The nanobody covered a largely helical surface of its target, a VRR-NUC domain-containing protein from Sporomusa. A loop near the target's N terminus bordered this surface, as did its C-terminal tail.

Target sequence: MDNFLRIQKQPEPSETEILRGIRQYLQIHGWFVIRHHQGLGSHKGLSDLTAIRNGVTVYIEVKKPKGYQSSAQKKFQADVEVHGARYILAKGIEDIKCLCDRVG

Starting nanobody sequence: QVQLQESGGGLVQAGGSLRLSCAASGTSGRIVIMGWYRQAPGKERELVASILLGRLPNYADSVKGRFTISRDNAKNTVYLQMNSLKPEDTAVYYCAVEVYSRSRGGKSYDYWGQGTQVTVSS

Predicted structure:
């Protein structure tokens, strides 16, 4: 009787889990990371995170792999980029590795 | 200097399963990411799966639902359970790790295993 491994579907990480991973990764690499929470007076479309290091400010919107920006988030992106800030739509760590110093 | 010991490759019929293991040793920094890449003849090396700090997995679309990555933090060992294997999964599989080292300039360094052959026959 052969024992067969059952096919197992790995649960997809939640946006919260992805956000936590991105925050940890950036913090390890020396970024000061601010988590934003929606509330009255918040800018419409404000990204989930702001990361600051050596005078560089990056706004980071976190989405699941199949997620996309709302219209408010797209407008926020356009507004911050017009004013010279950097914006990243991150669906995982690979999308923010460019912010970190890497060798090999 | 980080050393990576890969195991678990081989020949298997389509529909079968294999489990790859990669043990990391010799690190002087923090192992931030462990993962698996593969390269088939004539193709570019591609990410198969990675896991951040043992908690956040990432998979290539072509393997979602069939492959599972896990990490044993106590052993600094990453595993790739490969189920429902297809001939298209035939490749050399490379273990890769990212090590962050504050003492080496606050940078991350990527280390690669020698690779292990996985061959899936019809």

Structures and outcomes here were computed rather than measured, with each mutation judged by how a prediction model rated the interface. Residues are numbered sequentially along each chain, not by an antibody scheme.

At the start, V32 and I33 of CDR1 rested against target Y25. In CDR2, L52, L53 and L56 lay across the helices, while Y59 reached target Q10. CDR3 supplied much of the polar chemistry: E98 hydrogen-bonded to target Y25 and H29, both E98 and D110 formed salt bridges with target R102, and the backbone of S108 paired with that of the tail. This design was the first incumbent, the running best from which each variant was made and against which it was compared.

## Variant 1: R30K

R30K, in CDR1, was expected to make little difference, and the incumbent stayed. Arginine had only grazed target I28, whereas lysine settled against it. Meanwhile, binder Y100 lost its hydrogen bond to the backbone of that same residue. The two changes may have cancelled, or neither may have mattered much.

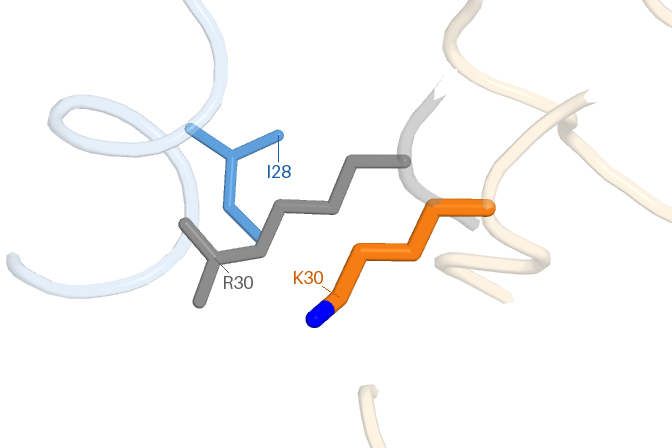
R30K beside target I28, with the old side chain in gray, the new one in orange and the target in blue. The close-ups each come from a single predicted structure, whose polar contacts are dashed; only those that persist from model to model count as bonds in the text.

## Variant 2: I33V and E98F

Together, I33V in CDR1 and E98F in CDR3 were expected to hurt badly. The nanobody could no longer be placed reliably on the target. Both original residues had touched target Y25, and phenylalanine could reproduce neither the glutamate's hydrogen bonds nor its salt bridge. That loss is a plausible cause, although the shorter valine may have contributed.

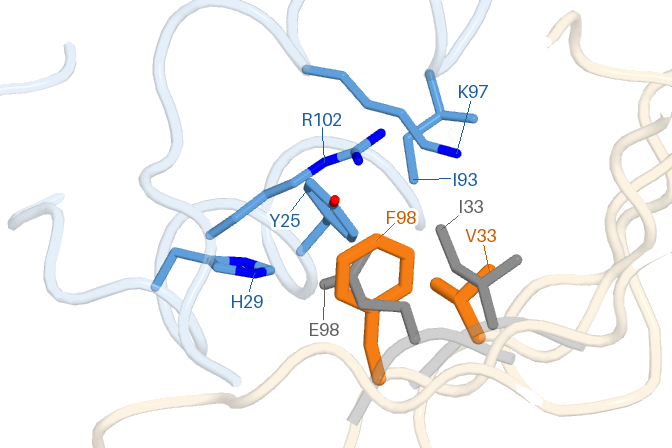
E98F and I33V with target Y25, H29, I93, K97 and R102.

## Variant 3: G106I

The CDR3 mutation G106I was expected to hurt. Glycine had brushed target D101, and isoleucine found no lasting partner, so the contacts explain little. Glycine permits backbone angles that a branched residue resists, and the loop may have relied on that freedom.

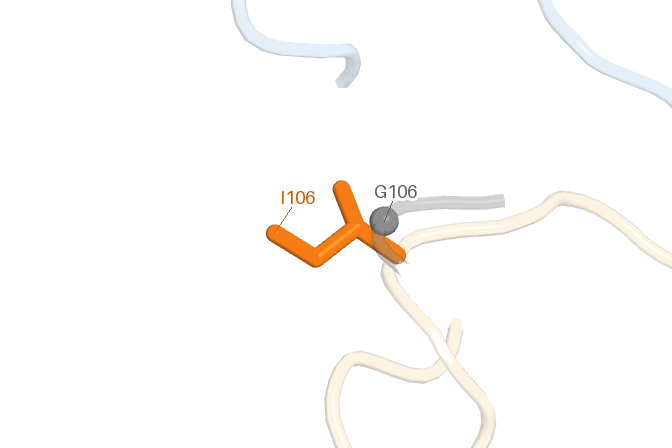
G106I, with no target residue near enough to be drawn.

## Variant 4: E98D and Y109V

Shortening two CDR3 side chains, through E98D and Y109V, was expected to hurt. Aspartate kept the hydrogen bond to target Y25 and the salt bridge to target R102, but no longer nestled against that arginine or bonded to target H29. Valine still touched target V103, as tyrosine had. Reduced reach may have loosened the fit, though neither mutation was tested alone.

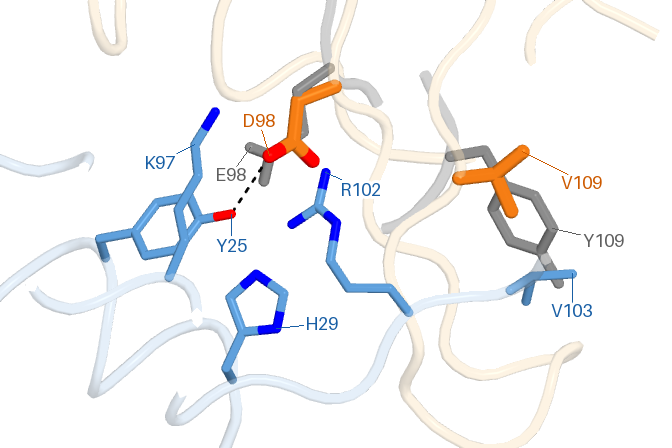
E98D and Y109V among target Y25, H29, K97, R102 and V103.

## Variant 5: P57K and S103A

Little change was expected from P57K in CDR2 combined with S103A in CDR3. Lysine, like proline, only skimmed target P13, and binder position 103 had no consistent contact in either form. Framework residue F67 gained a backbone hydrogen bond to target Q10, but this did not displace the incumbent.

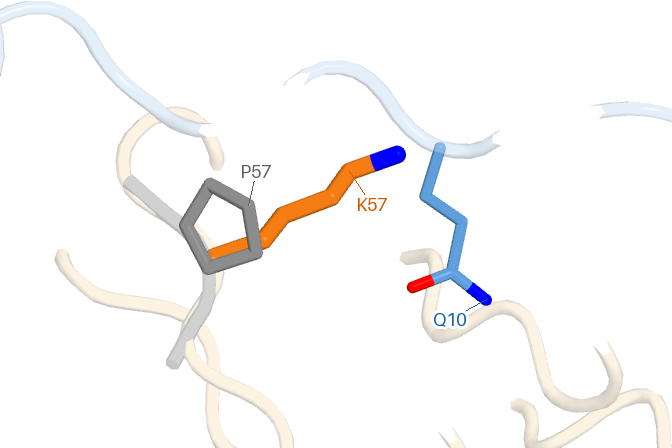
P57K near target Q10.

## Variant 6: L52G

Removing a CDR2 side chain with L52G was expected to hurt severely. Leucine had lain against target G21 and I93, and without it the prediction gave no dependable arrangement of the complex. A glycine such as target G21 leaves a hollow on a helix surface, which the binder probably needed a substantial side chain to fill.

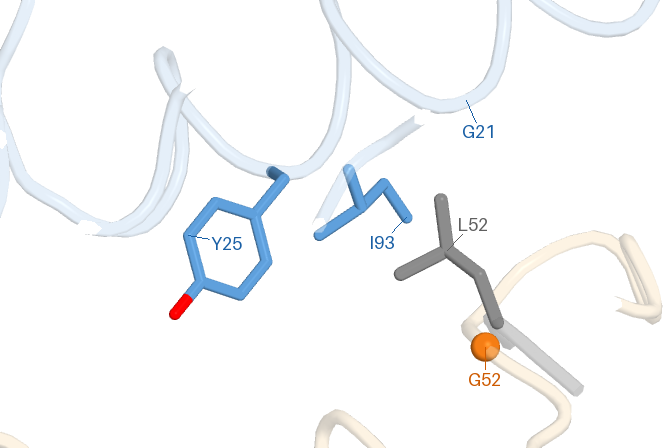
L52G with target G21, Y25 and I93.

## Variant 7: N58D and Y109W

N58D in CDR2 and Y109W in CDR3 were jointly expected neither to help nor to hurt. Binder position 58 remained at the fringe of target E94, and tryptophan met target V103 just as tyrosine had. The larger ring found no new partner, and the starting design remained the incumbent.

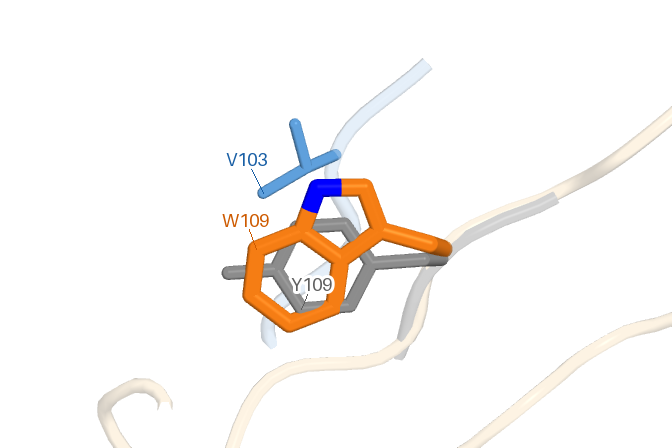
Y109W next to target V103.

## Variant 8: D110I

D110I, in CDR3, was expected to help, and this variant became the incumbent. Aspartate had formed a salt bridge with target R102. Isoleucine instead lay against target R102 and G104, and its backbone hydrogen-bonded to that of target V103, although binder K107 lost touch with that valine.

An exposed salt bridge often contributes little, because water already solvates both charges well. Nonpolar contact and further backbone pairing along the tail were apparently worth more.

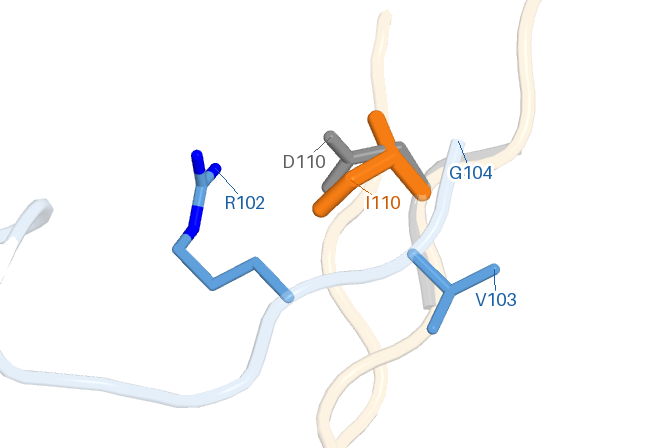
D110I alongside target R102, V103 and G104.

## Variant 9: Y100G

The CDR3 mutation Y100G was expected to be roughly neutral and was not kept. Tyrosine had covered target I28 and H29 and hydrogen-bonded to the backbone of the former. Glycine held none of these contacts, and binder S108 also eased away from target R102. Well connected as it looked, the tyrosine seemed to contribute little overall.

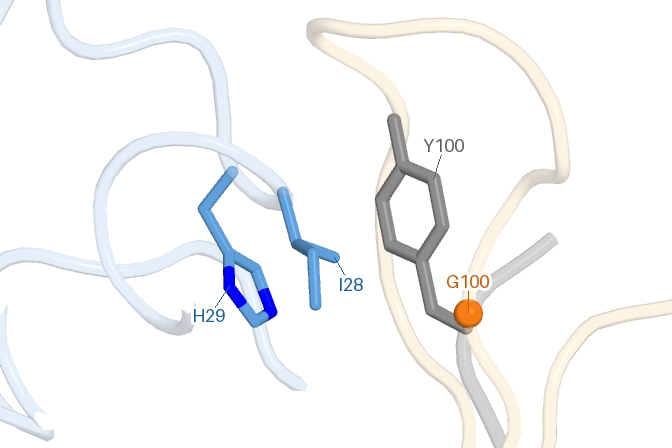
Y100G with target I28 and H29.

## Variant 10: S108K

S108K, in CDR3, was expected to hurt greatly. Serine had hydrogen-bonded to target H29 while pairing its backbone with target D101 and V103. Lysine bonded instead to the backbone of target C100, and the pairing slid along to target R102 and G104. Binder E98 lost its salt bridge, and binder L52 lost target I93. The long side chain appeared to push the tail out of register, at a cost that new contacts with target G104 did not repay.

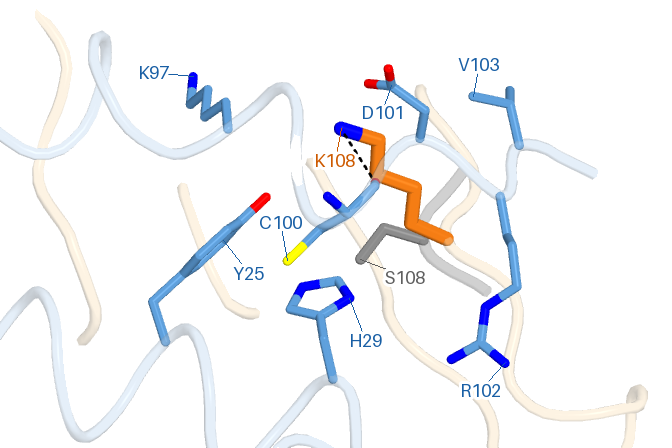
S108K amid target Y25, H29, K97 and C100 to V103.

## Variant 11: L52R

Placing a charge in CDR2 with L52R was expected to hurt. In the incumbent, leucine sat against target G21, Y25 and I93. Arginine hydrogen-bonded to the backbone of target R102, with the nanobody docked differently. The largely nonpolar patch probably could not accommodate a buried charge.

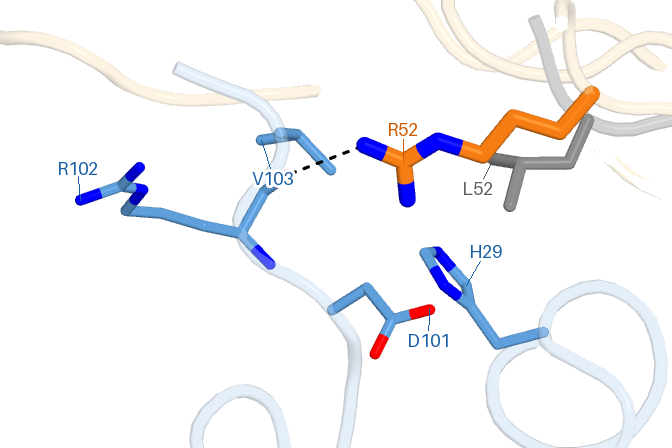
L52R, with the old binder laid onto the new pose, near target H29, D101, R102 and V103.

## Variant 12: N58R

N58R, also in CDR2, was expected to hurt. Asparagine had hardly reached target E94, while arginine pressed against it without forming a salt bridge. The contacts leave the setback unexplained, but they show that bringing opposite charges close does not guarantee a predicted gain.

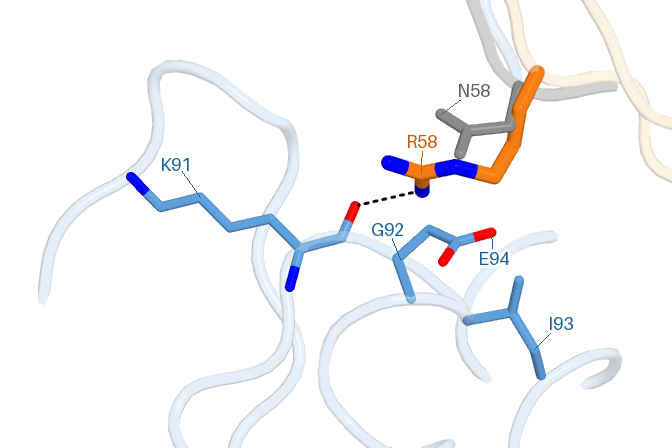
N58R with target K91, G92, I93 and E94.

## Variant 13: V32W and L56I

The pairing of V32W in CDR1 with L56I in CDR2 was expected to hurt sharply. Tryptophan retained valine's contact with target I28 but lost target Y25. Leucine had rested on target P13 and E17, whereas isoleucine only skirted the helix. Among other shifts, binder L53 left target I28, and binder E98 lost its bond to target H29 while gaining a salt bridge to target K97. Excess bulk, altered branching or both may have spoiled the fit.

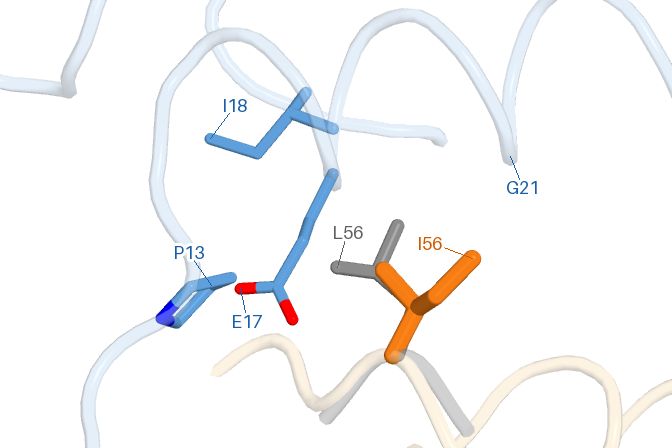
L56I beside target P13, E17, I18 and G21.

## Variant 14: V32I and S108R

V32I with S108R was expected to hurt a great deal. Isoleucine preserved valine's contacts with target Y25 and I28. Arginine kept serine's backbone pairing but gave up the bond to target H29 and brought a positive charge close to target K97 and R102. Binder E98 lost its salt bridge, and binder I110 lost its backbone bond to the tail. Given the S108K result, bulk and charge at position 108 were the likelier cause.

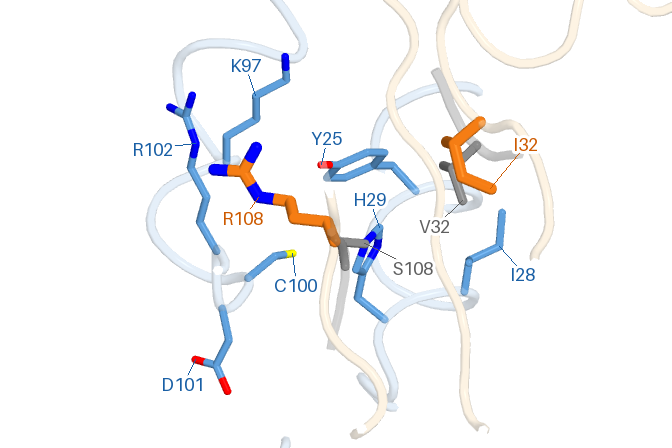
S108R and V32I with target residues including Y25, I28, H29, K97 and R102.

## Variant 15: Y59F

Removing a CDR2 hydroxyl through Y59F was expected to help, and the mutation joined D110I in the incumbent. Tyrosine's initial hydrogen bond to target Q10 was already absent, so both rings simply leaned on that glutamine. The gains came nearby: binder P57 and framework T68 closed against target Q10, and the backbone of framework I69 hydrogen-bonded to it. Losing the hydroxyl may have let the target loop settle closer.

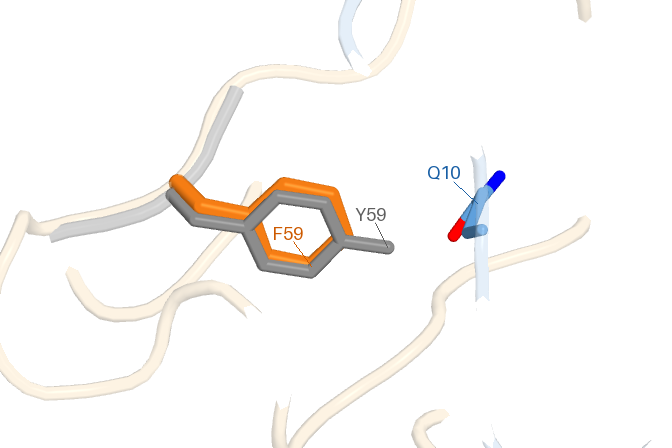
Y59F next to target Q10.

## Variant 16: V32I

On its own, V32I was expected to have no appreciable effect, so the incumbent stood. Valine had touched target Y25 and I28, isoleucine touched only the former, and binder E98 lost its bond to target H29. This tolerance supported the inference that S108R had done the damage in variant 14.

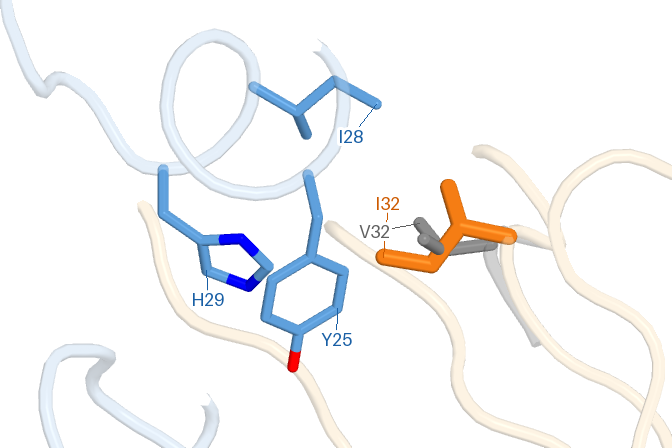
V32I with target Y25, I28 and H29.

## Variant 17: L52F

L52F was expected to leave matters much as they were, and it was not adopted. Leucine at this stage contacted target G21 and Y25, and phenylalanine extended that reach to target Q24, I28 and I93. Binder L56 gained target I93, while binder L53 lost target I28. The ring may partly have taken over surface that a neighbor already covered.

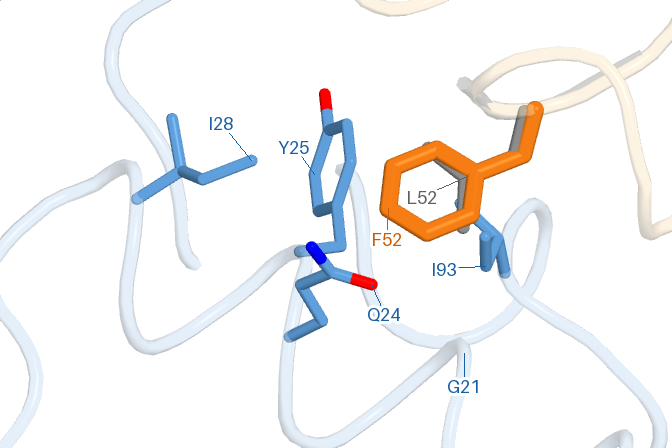
L52F among target G21, Q24, Y25, I28 and I93.

## Variant 18: V32I and L52F

Combined, V32I and L52F were expected to help, and both entered the incumbent. Phenylalanine made the same broad contacts as in variant 17, while isoleucine now held both target Y25 and I28. Binder L56 again gained target I93, and the losses at binder L53 and E98 recurred.

Neither mutation had improved the same incumbent alone, so the benefit belonged to the pair. The two larger side chains may have fitted together more snugly around target Y25 and I28, though the contacts only hint at this.

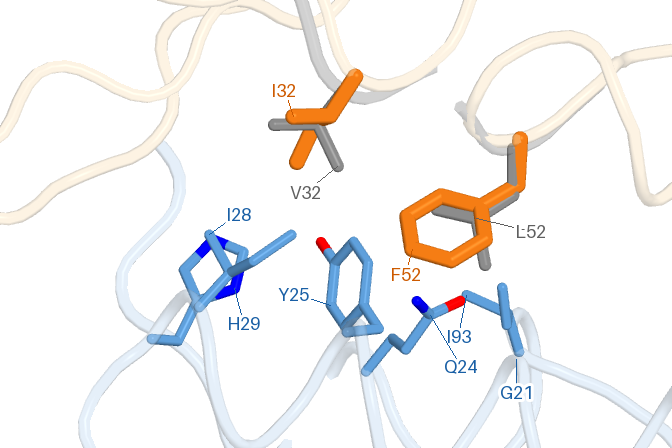
L52F and V32I with target G21, Q24, Y25, I28, H29 and I93.

## Variant 19: F52I

Exchanging the ring for a branched chain, F52I, was expected to hurt, and phenylalanine was retained. Of the ring's partners, isoleucine kept only target I93. Binder L56 lost that residue, and binder P57 lost target P13. Isoleucine branches close to the backbone and probably could not reach toward target G21 as leucine and phenylalanine had.

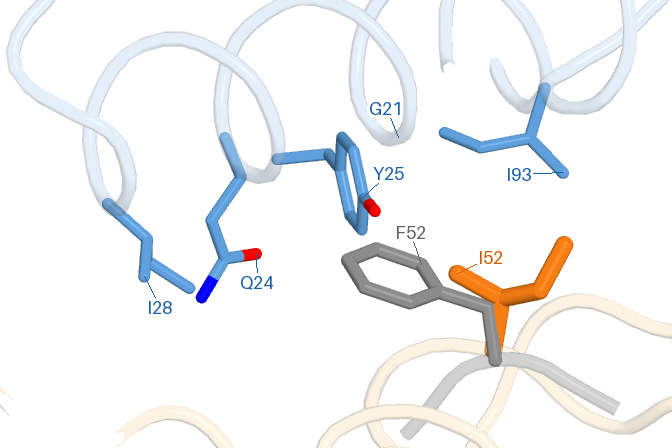
F52I beside target G21, Q24, Y25, I28 and I93.

## The final design

Variant 18 was the best overall, carrying V32I, L52F, Y59F and D110I. Together these mutations were expected to help greatly relative to the start, and the interface was predicted with confidence.

Final nanobody sequence: QVQLQESGGGLVQAGGSLRLSCAASGTSGRIIIMGWYRQAPGKERELVASIFLGRLPNFADSVKGRFTISRDNAKNTVYLQMNSLKPEDTAVYYCAVEVYSRSRGGKSYIYWGQGTQVTVSS

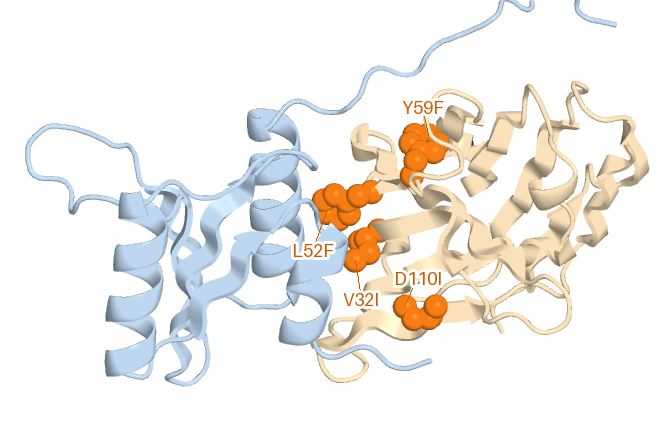
The whole final complex, with the target in pale blue, the binder in pale orange and the side chains that differ from the start as orange spheres.

## What this target wants from a binder

Over the helices, the predictions favored nonpolar side chains of the proper shape. Phenylalanine at binder position 52, paired with isoleucine at 32, covered the patch around target G21, Y25, I28 and I93, with binder I33 and L56 alongside. At the edge, phenylalanine was preferred to tyrosine at position 59, against target Q10.

Along the target's tail, they favored backbone pairing supported by a small polar serine at binder position 108 and a nonpolar isoleucine at 110. Every incumbent kept binder E98, whose links to target Y25 and R102 survived into the final design, although its bond to target H29 appeared dispensable. Binder positions 30 and 100 tolerated the changes tried.

The predictions disfavored glycine, arginine or isoleucine at binder position 52, long positive side chains at 108, arginine at 58 and isoleucine at 106. Replacing E98, or introducing V32W with L56I, also warranted caution, though that evidence came only from paired mutations.